A binder for this site on the DUF2147 domain-containing protein from Legionellales faces a mixed chemical problem. Positively charged side chains, hydrophobic isoleucines and glycine-containing loops lie close together, and covering any polar group among them means displacing its water.

Target sequence: MSQIIKLCWGVTIWCLAIGFASAASPLGNWTTIDDVTGKKRAVVRISQARDNTLNATIVRVYAQPGDINKCHKCSGRFKNKPIIGLPFGWGFKQTAANKWTGGRILDPKTGKIYHAQMTLKDNKLYVRGYIGISLIGRTQTWVR

Starting minibinder sequence: DLLKELKEDYKDLQIIMREMKKYIAKKKKAGKFNAKARAEAKEMKELYLDNKKVFMDKLKKAQ

In silico complex, binder last:
Amino acid sequence: MSQIIKLCWGVTIWCLAIGFASAASPLGNWTTIDDVTGKKRAVVRISQARDNTLNATIVRVYAQPGDINKCHKCSGRFKNKPIIGLPFGWGFKQTAANKWTGGRILDPKTGKIYHAQMTLKDNKLYVRGYIGISLIGRTQTWVR
Amino acid sequence: DLLKELKEDYKDLQIIMREMKKYIAKKKKAGKFNAKARAEAKEMKELYLDNKKVFMDKLKKAQ
Repeated sequence: MSQIIKLCWGVTIWCLAIGFASAASPLGNWTTIDDVTGKKRAVVRISQARDNTLNATIVRVYAQPGDINKCHKCSGRFKNKPIIGLPFGWGFKQTAANKWTGGRILDPKTGKIYHAQMTLKDNKLYVRGYIGISLIGRTQTWVR
Repeated sequence: DLLKELKEDYKDLQIIMREMKKYIAKKKKAGKFNAKARAEAKEMKELYLDNKKVFMDKLKKAQ
């Protein structure tokens, strides 16, 4: 085999590795940013469930005046649960290389549940929560 | 204020129900109320029911 053929073989391996590693994973810890103050609000862990949907759990809170430590306004399986460890996001299905949709997010301050979707771009996770059609909603930026 | 919070929660329920009905009517009119559209409508109904439970639990605590 010529030196040229061995180099082409090595290039092919490089191209395959590069092509499949183009999208970063959303899994792991993310810091949420308060969209009013610009300050760190919480650390959230994103994990994958057995059905391949993504879940989000609060693992740390940056304390602020008036913070609650339990989900007093929540219902069902969230009723009076501690904020730390709360599985407040679920059901996110991957619908594109960098997009997860059909999810739900619980707001522990109000107990309300929103439709949600996530977009991963430039190593930031843009999380949009909404009621009804997505035109009525807010986007948070999670960073790592 | 609990009364203001209940009013806001009730308005959110009305929004979800209105958007769900509008979505269904649009898909039926276009002849596109297929399995995908029915799944989307079910998701909106589940969101409504989740938030209705939150509203009813708050209303019960207020009584």

All structures and binding effects described here are predicted by computation rather than measured in a laboratory.

The 63-residue binder meets the site with two helices. Helix 1 faces the target's Lys73, Lys112 and the loop around Ile131. Helix 2 lies across the target strand containing Ile113 and reaches the loop from His72 to Gly76. Each candidate is made from, and compared with, the best design so far.

The first candidate changes Asn51 to Asp in helix 2 and is predicted to bind far worse. Asn51 hydrogen-bonds to the backbone of target Ile113, whereas the variant has no reliable placement. Aspartate has a similar shape but adds a charge and lacks the amide's hydrogen-bond donor, either of which could be responsible.

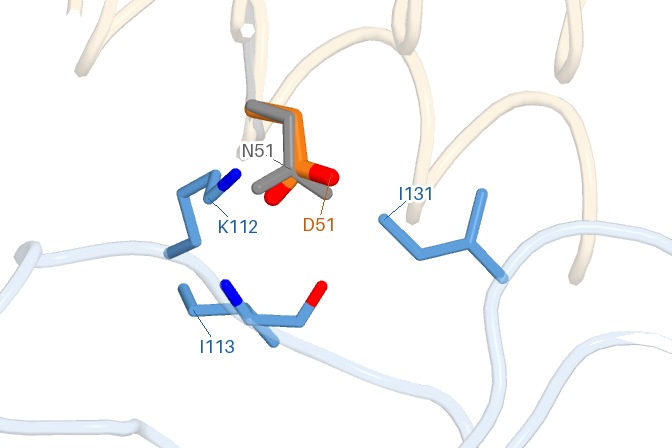
Asn51 to Asp, overlaid on the earlier pose, with the old side chain gray, the new one orange, and target Lys112, Ile113 and Ile131 blue. In every panel, a dashed line is a polar contact in that particular model; some don't hold up in repeat predictions, and the text doesn't count them.

In helix 1, Asp9 to Ala gives a much poorer predicted binder. Alanine cannot replace aspartate's salt bridge with target Lys112, which may be why no convincing complex emerges.

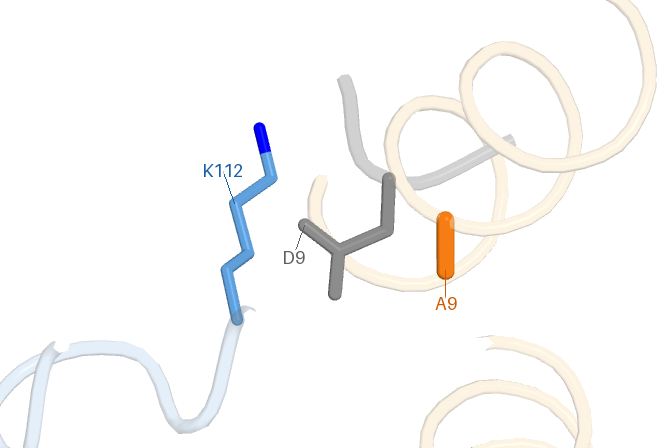
Asp9 to Ala, beside target Lys112.

With Asn51 to Lys, the design is predicted to bind far worse, and its position becomes uncertain. Lysine can donate hydrogen bonds, but its long, charged side chain probably fits poorly where asparagine meets the target backbone.

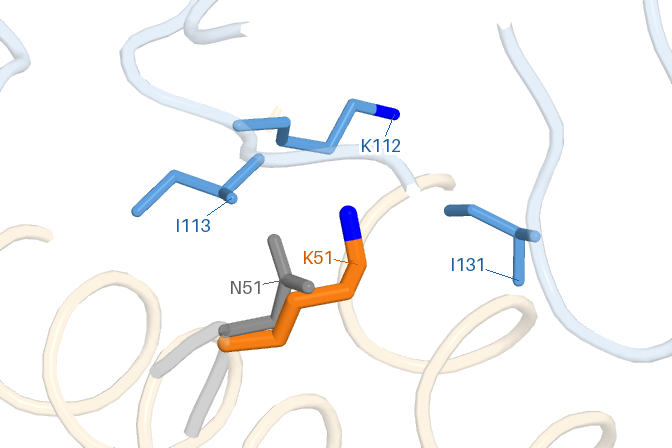
Asn51 to Lys, overlaid on the earlier pose near target Lys112, Ile113 and Ile131.

Changing Lys53 to His in helix 2 makes a poorer predicted binder. Lysine rests against target Ser75, a contact that a shorter, stiffer ring may struggle to reproduce, though the variant's geometry is too uncertain to tell.

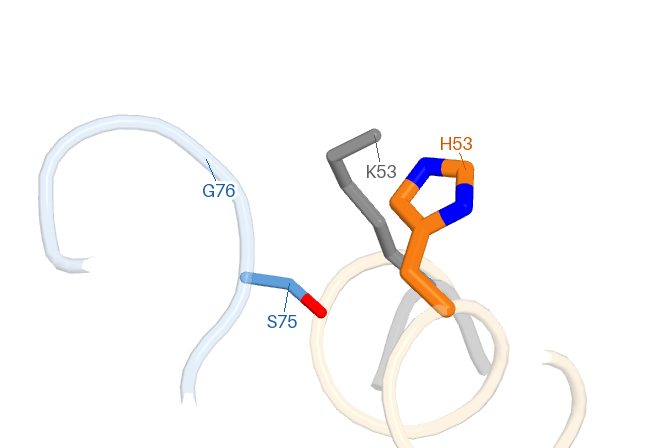
Lys53 to His, near target Ser75 and Gly76.

The Asp9 to Gly candidate is predicted to bind much worse and cannot be placed reliably. Glycine can loosen a helix, but helix-friendly alanine also fares badly, so the likelier shared cause is losing the charge that pairs with target Lys112.

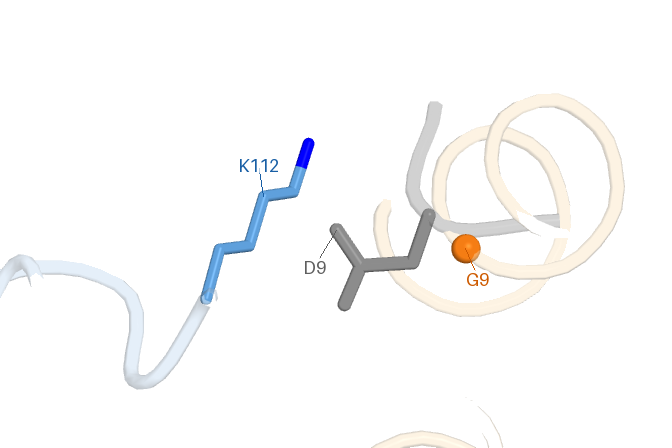
Asp9 to Gly, beside target Lys112.

Lys53 to Arg leaves predicted binding about the same. Arginine lies against target Ser75 as lysine does, suggesting that either long, flexible, basic side chain serves here. Lys53 stays.

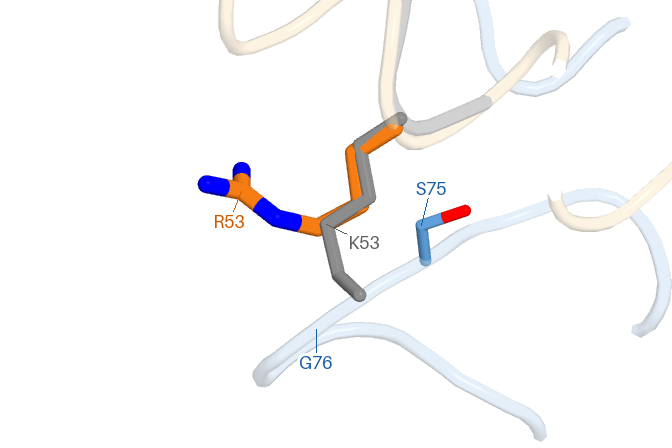
Lys53 to Arg, near target Ser75 and Gly76.

Next door on helix 2, Val54 to Asn yields a far better predicted binder. Valine simply sits against target Gly111. Asparagine keeps that contact and adds hydrogen bonds to the target's Ser75 and to the backbone of its Lys73 and Gly111. An amide both donates and accepts, so it plausibly satisfies polar groups that valine cannot. This becomes the best design so far.

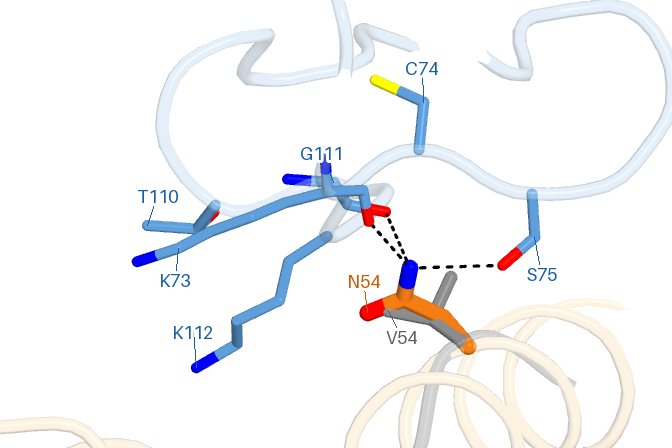
Val54 to Asn, among target residues including Lys73, Ser75 and Gly111.

On that background, the Asn51 to Met candidate is predicted to bind far worse. No dependable arrangement is found, and methionine's largely nonpolar side chain presumably cannot replace the hydrogen bond to target Ile113.

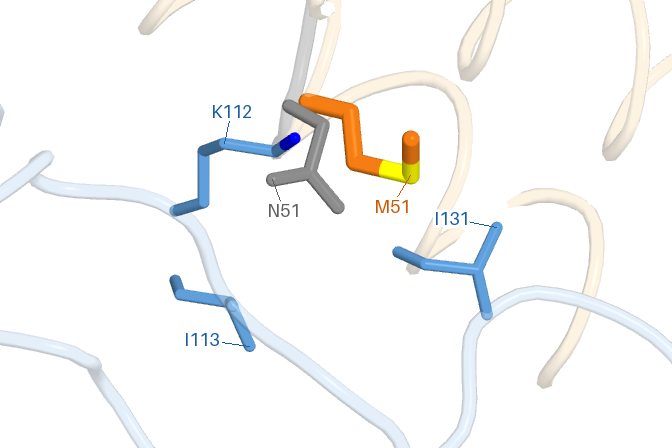
Asn51 to Met, overlaid on the earlier pose near target Lys112, Ile113 and Ile131.

After Glu43 to Gln in helix 2, predicted binding is essentially unchanged. Glutamate only grazes target Lys93, Arg104 and His115 in this design, while glutamine hydrogen-bonds to Arg104 through its own backbone. Such a bond needs no particular side chain, which may explain the indifference. The substitution is not kept.

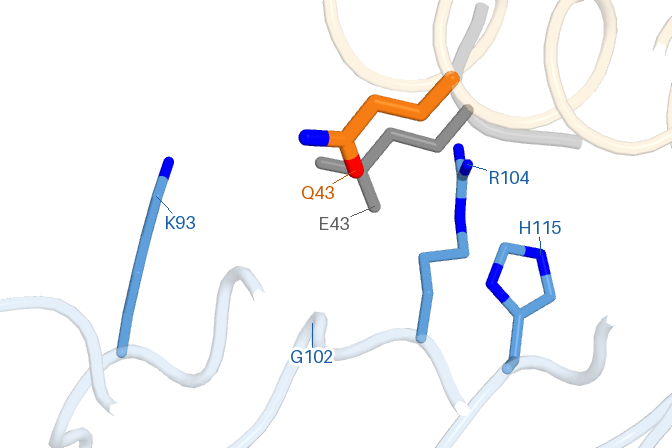
Glu43 to Gln, near target Lys93, Arg104 and His115.

A much poorer predicted binder results from Asp57 to Ile, farther along helix 2. Aspartate hydrogen-bonds to target Ser75, and isoleucine offers that serine no polar partner, a likely reason the complex becomes ill-defined.

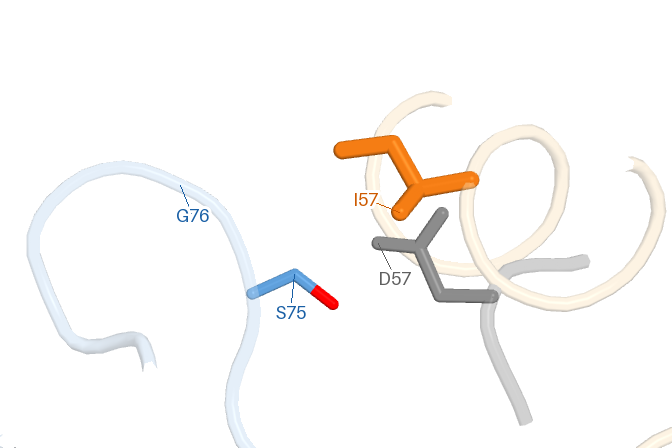
Asp57 to Ile, near target Ser75 and Gly76.

With Glu5 to Gln in helix 1, the design is predicted to bind worse. The salt bridge to target Lys73 gives way to glancing contact with Lys73 and Thr110. Elsewhere, binder Leu47 gains contact with target Arg104, and binder Lys53 leaves target Ser75. Since glutamine preserves glutamate's size, the missing charge is the probable cause.

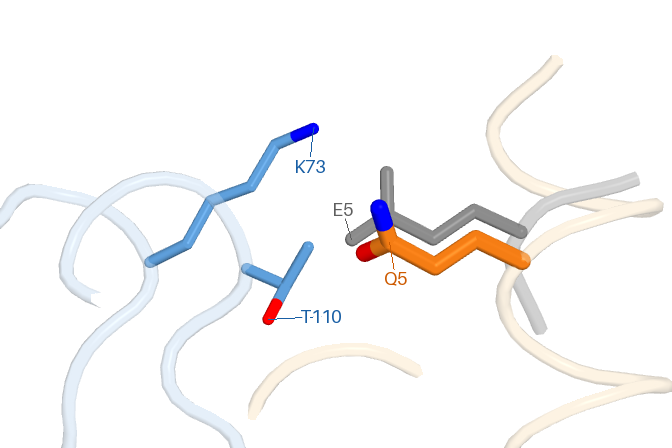
Glu5 to Gln, beside target Lys73 and Thr110.

Near the end of helix 2, Lys61 to Asn makes little difference to predicted binding. The hydrogen bond to the backbone of target His72 disappears, while binder Leu47 picks up target Arg104. That peripheral bond seems dispensable, or its loss is offset. Lys61 is retained.

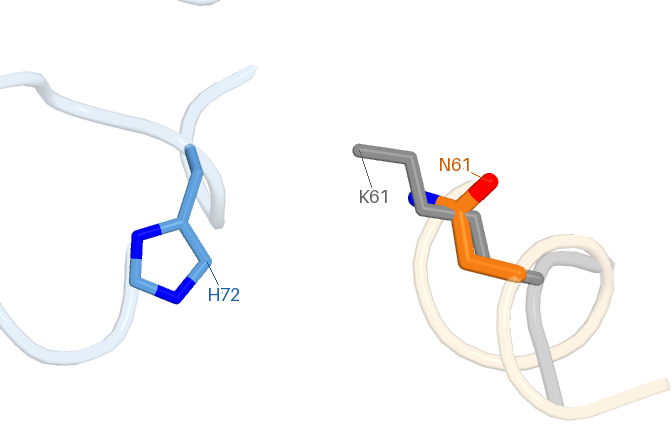
Lys61 to Asn, near target His72.

The Lys58 to Arg candidate is predicted to bind far worse. From helix 2, lysine lies against target Lys73 and hydrogen-bonds to the backbone of target Thr110. Arginine preserves the charge yet gives no trustworthy placement, suggesting that its broad, flat tip does not fit.

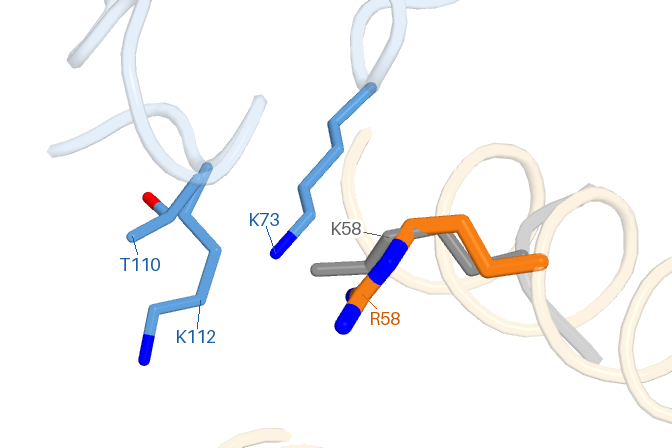
Lys58 to Arg, among target Lys73, Thr110 and Lys112.

Glu5 to Lys produces a much poorer predicted binder. The new lysine makes no lasting target contact, and binder Lys58 also loses touch with target Lys73. Replacing a salt bridge with like-charge repulsion would explain why this costs more than neutral glutamine does.

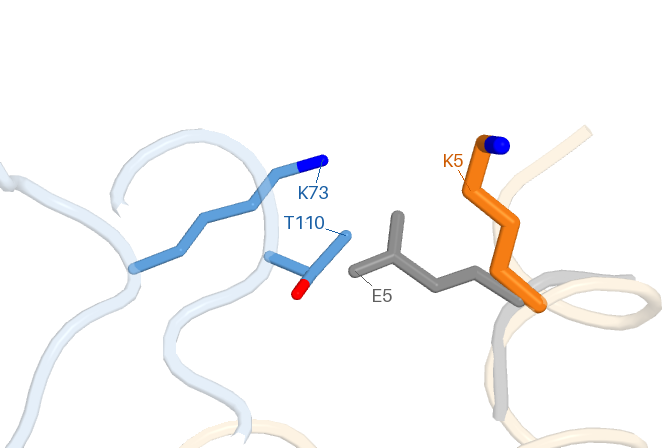
Glu5 to Lys, near target Lys73 and Thr110.

Changing Asn51 to Leu gives a candidate predicted to bind far worse, with no well-defined complex. Leucine is roughly asparagine's size, but its side chain cannot hydrogen-bond to target Ile113. Together with aspartate, lysine and methionine, it points to a need for a short, neutral amide.

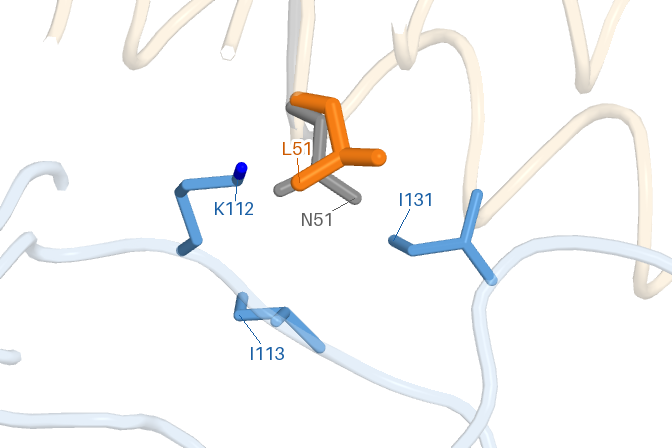
Asn51 to Leu, overlaid on the earlier pose near target Lys112, Ile113 and Ile131.

One helical turn away, Leu47 to Ala makes a far poorer predicted binder. Leucine nestles against target Ile113, Tyr114 and His115. A methyl group probably leaves that strand surface uncovered, and the variant cannot be positioned with confidence.

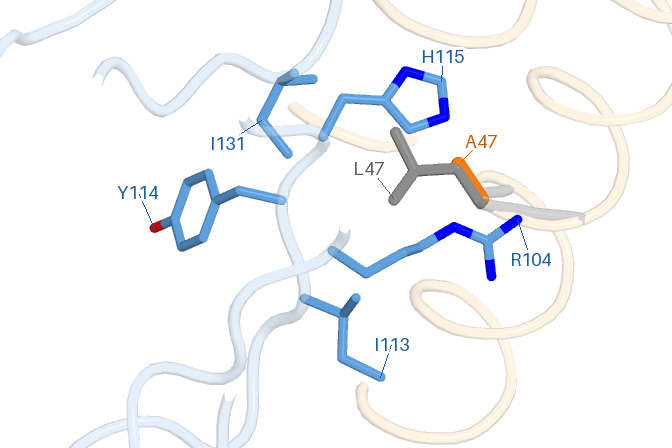
Leu47 to Ala, facing target residues including Ile113, Tyr114 and His115.

With Ile16 to Leu in helix 1, the design is predicted to bind better. Both isomers touch target Ile131. Elsewhere, binder Glu5 gains contact with target Thr110, binder Leu47 trades target Tyr114 for Arg104, and binder Lys53 leaves target Ser75. The different branching may let the helices settle more comfortably, though no single contact clearly explains the gain. Leu16 joins Asn54 in the best design so far.

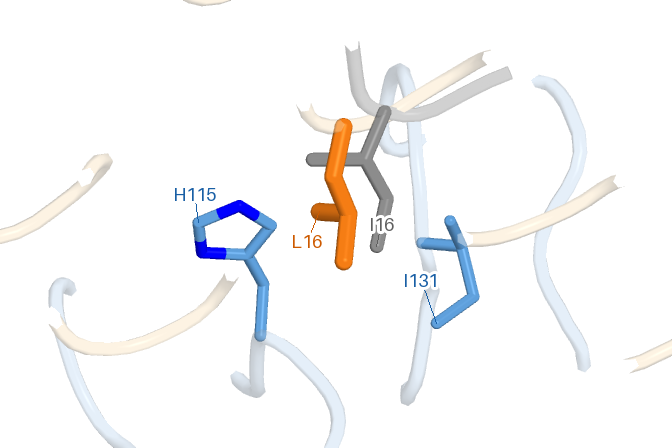
Ile16 to Leu, near target His115 and Ile131.

The Glu46 to Lys candidate, altered in helix 2, is a better predicted binder. Although Glu46 pairs with target Arg104 in the starting design, by this stage it has no stable target contact, and neither does lysine. The contacts do not explain the improvement. Lys46 is kept.

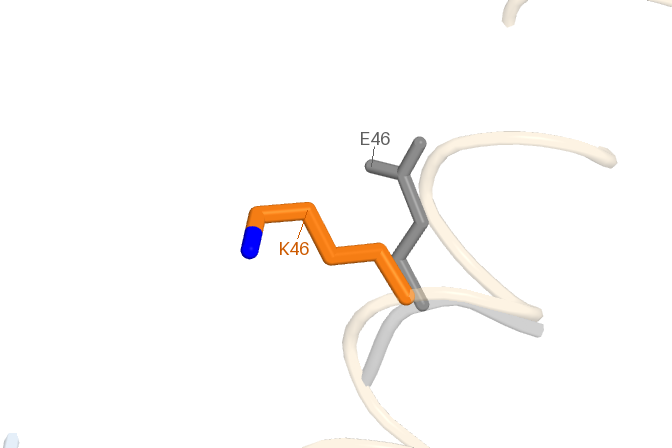
Glu46 to Lys, with no target residue close enough to be drawn.

The best design overall combines Val54 to Asn, Ile16 to Leu and Glu46 to Lys. It is predicted to bind far better than the starting design, and its interface is modelled with confidence.

Final sequence: DLLKELKEDYKDLQILMREMKKYIAKKKKAGKFNAKARAEAKEMKKLYLDNKKNFMDKLKKAQ

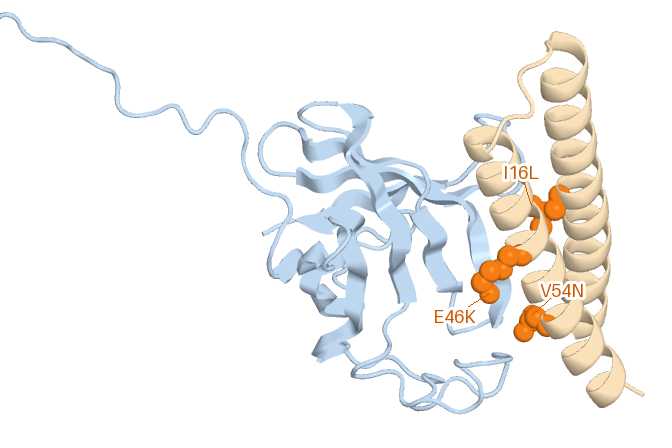
The whole final complex, with the target pale blue, the binder pale orange and the substituted side chains Leu16, Lys46 and Asn54 as orange spheres.

For this target, the predictions favor closely fitted polar groups on helix 2: short amides at 51 and 54 to meet the target's backbone, aspartate at 57 for its Ser75, and lysine at 58 for the backbone of its Thr110. On helix 1, they favor acids at 5 and 9 opposite target Lys73 and Lys112. Hydrophobic contact comes from leucine at 47, against the target's Ile113 strand, and leucine at 16, against its Ile131. Binder Asp12 and Ile15 also touch the target, but their importance is untested.

Positions 43 and 61 tolerate the substitutions tried, 53 accepts arginine but fares worse with histidine, and 46 prefers lysine to glutamate for unclear reasons. The predictions argue against removing the acids at 5 and 9, trimming Leu47, or putting hydrophobic side chains at 51 or 57. Even conservative substitutions, such as aspartate at 51 or arginine at 58, are disfavored at these backbone-reading positions.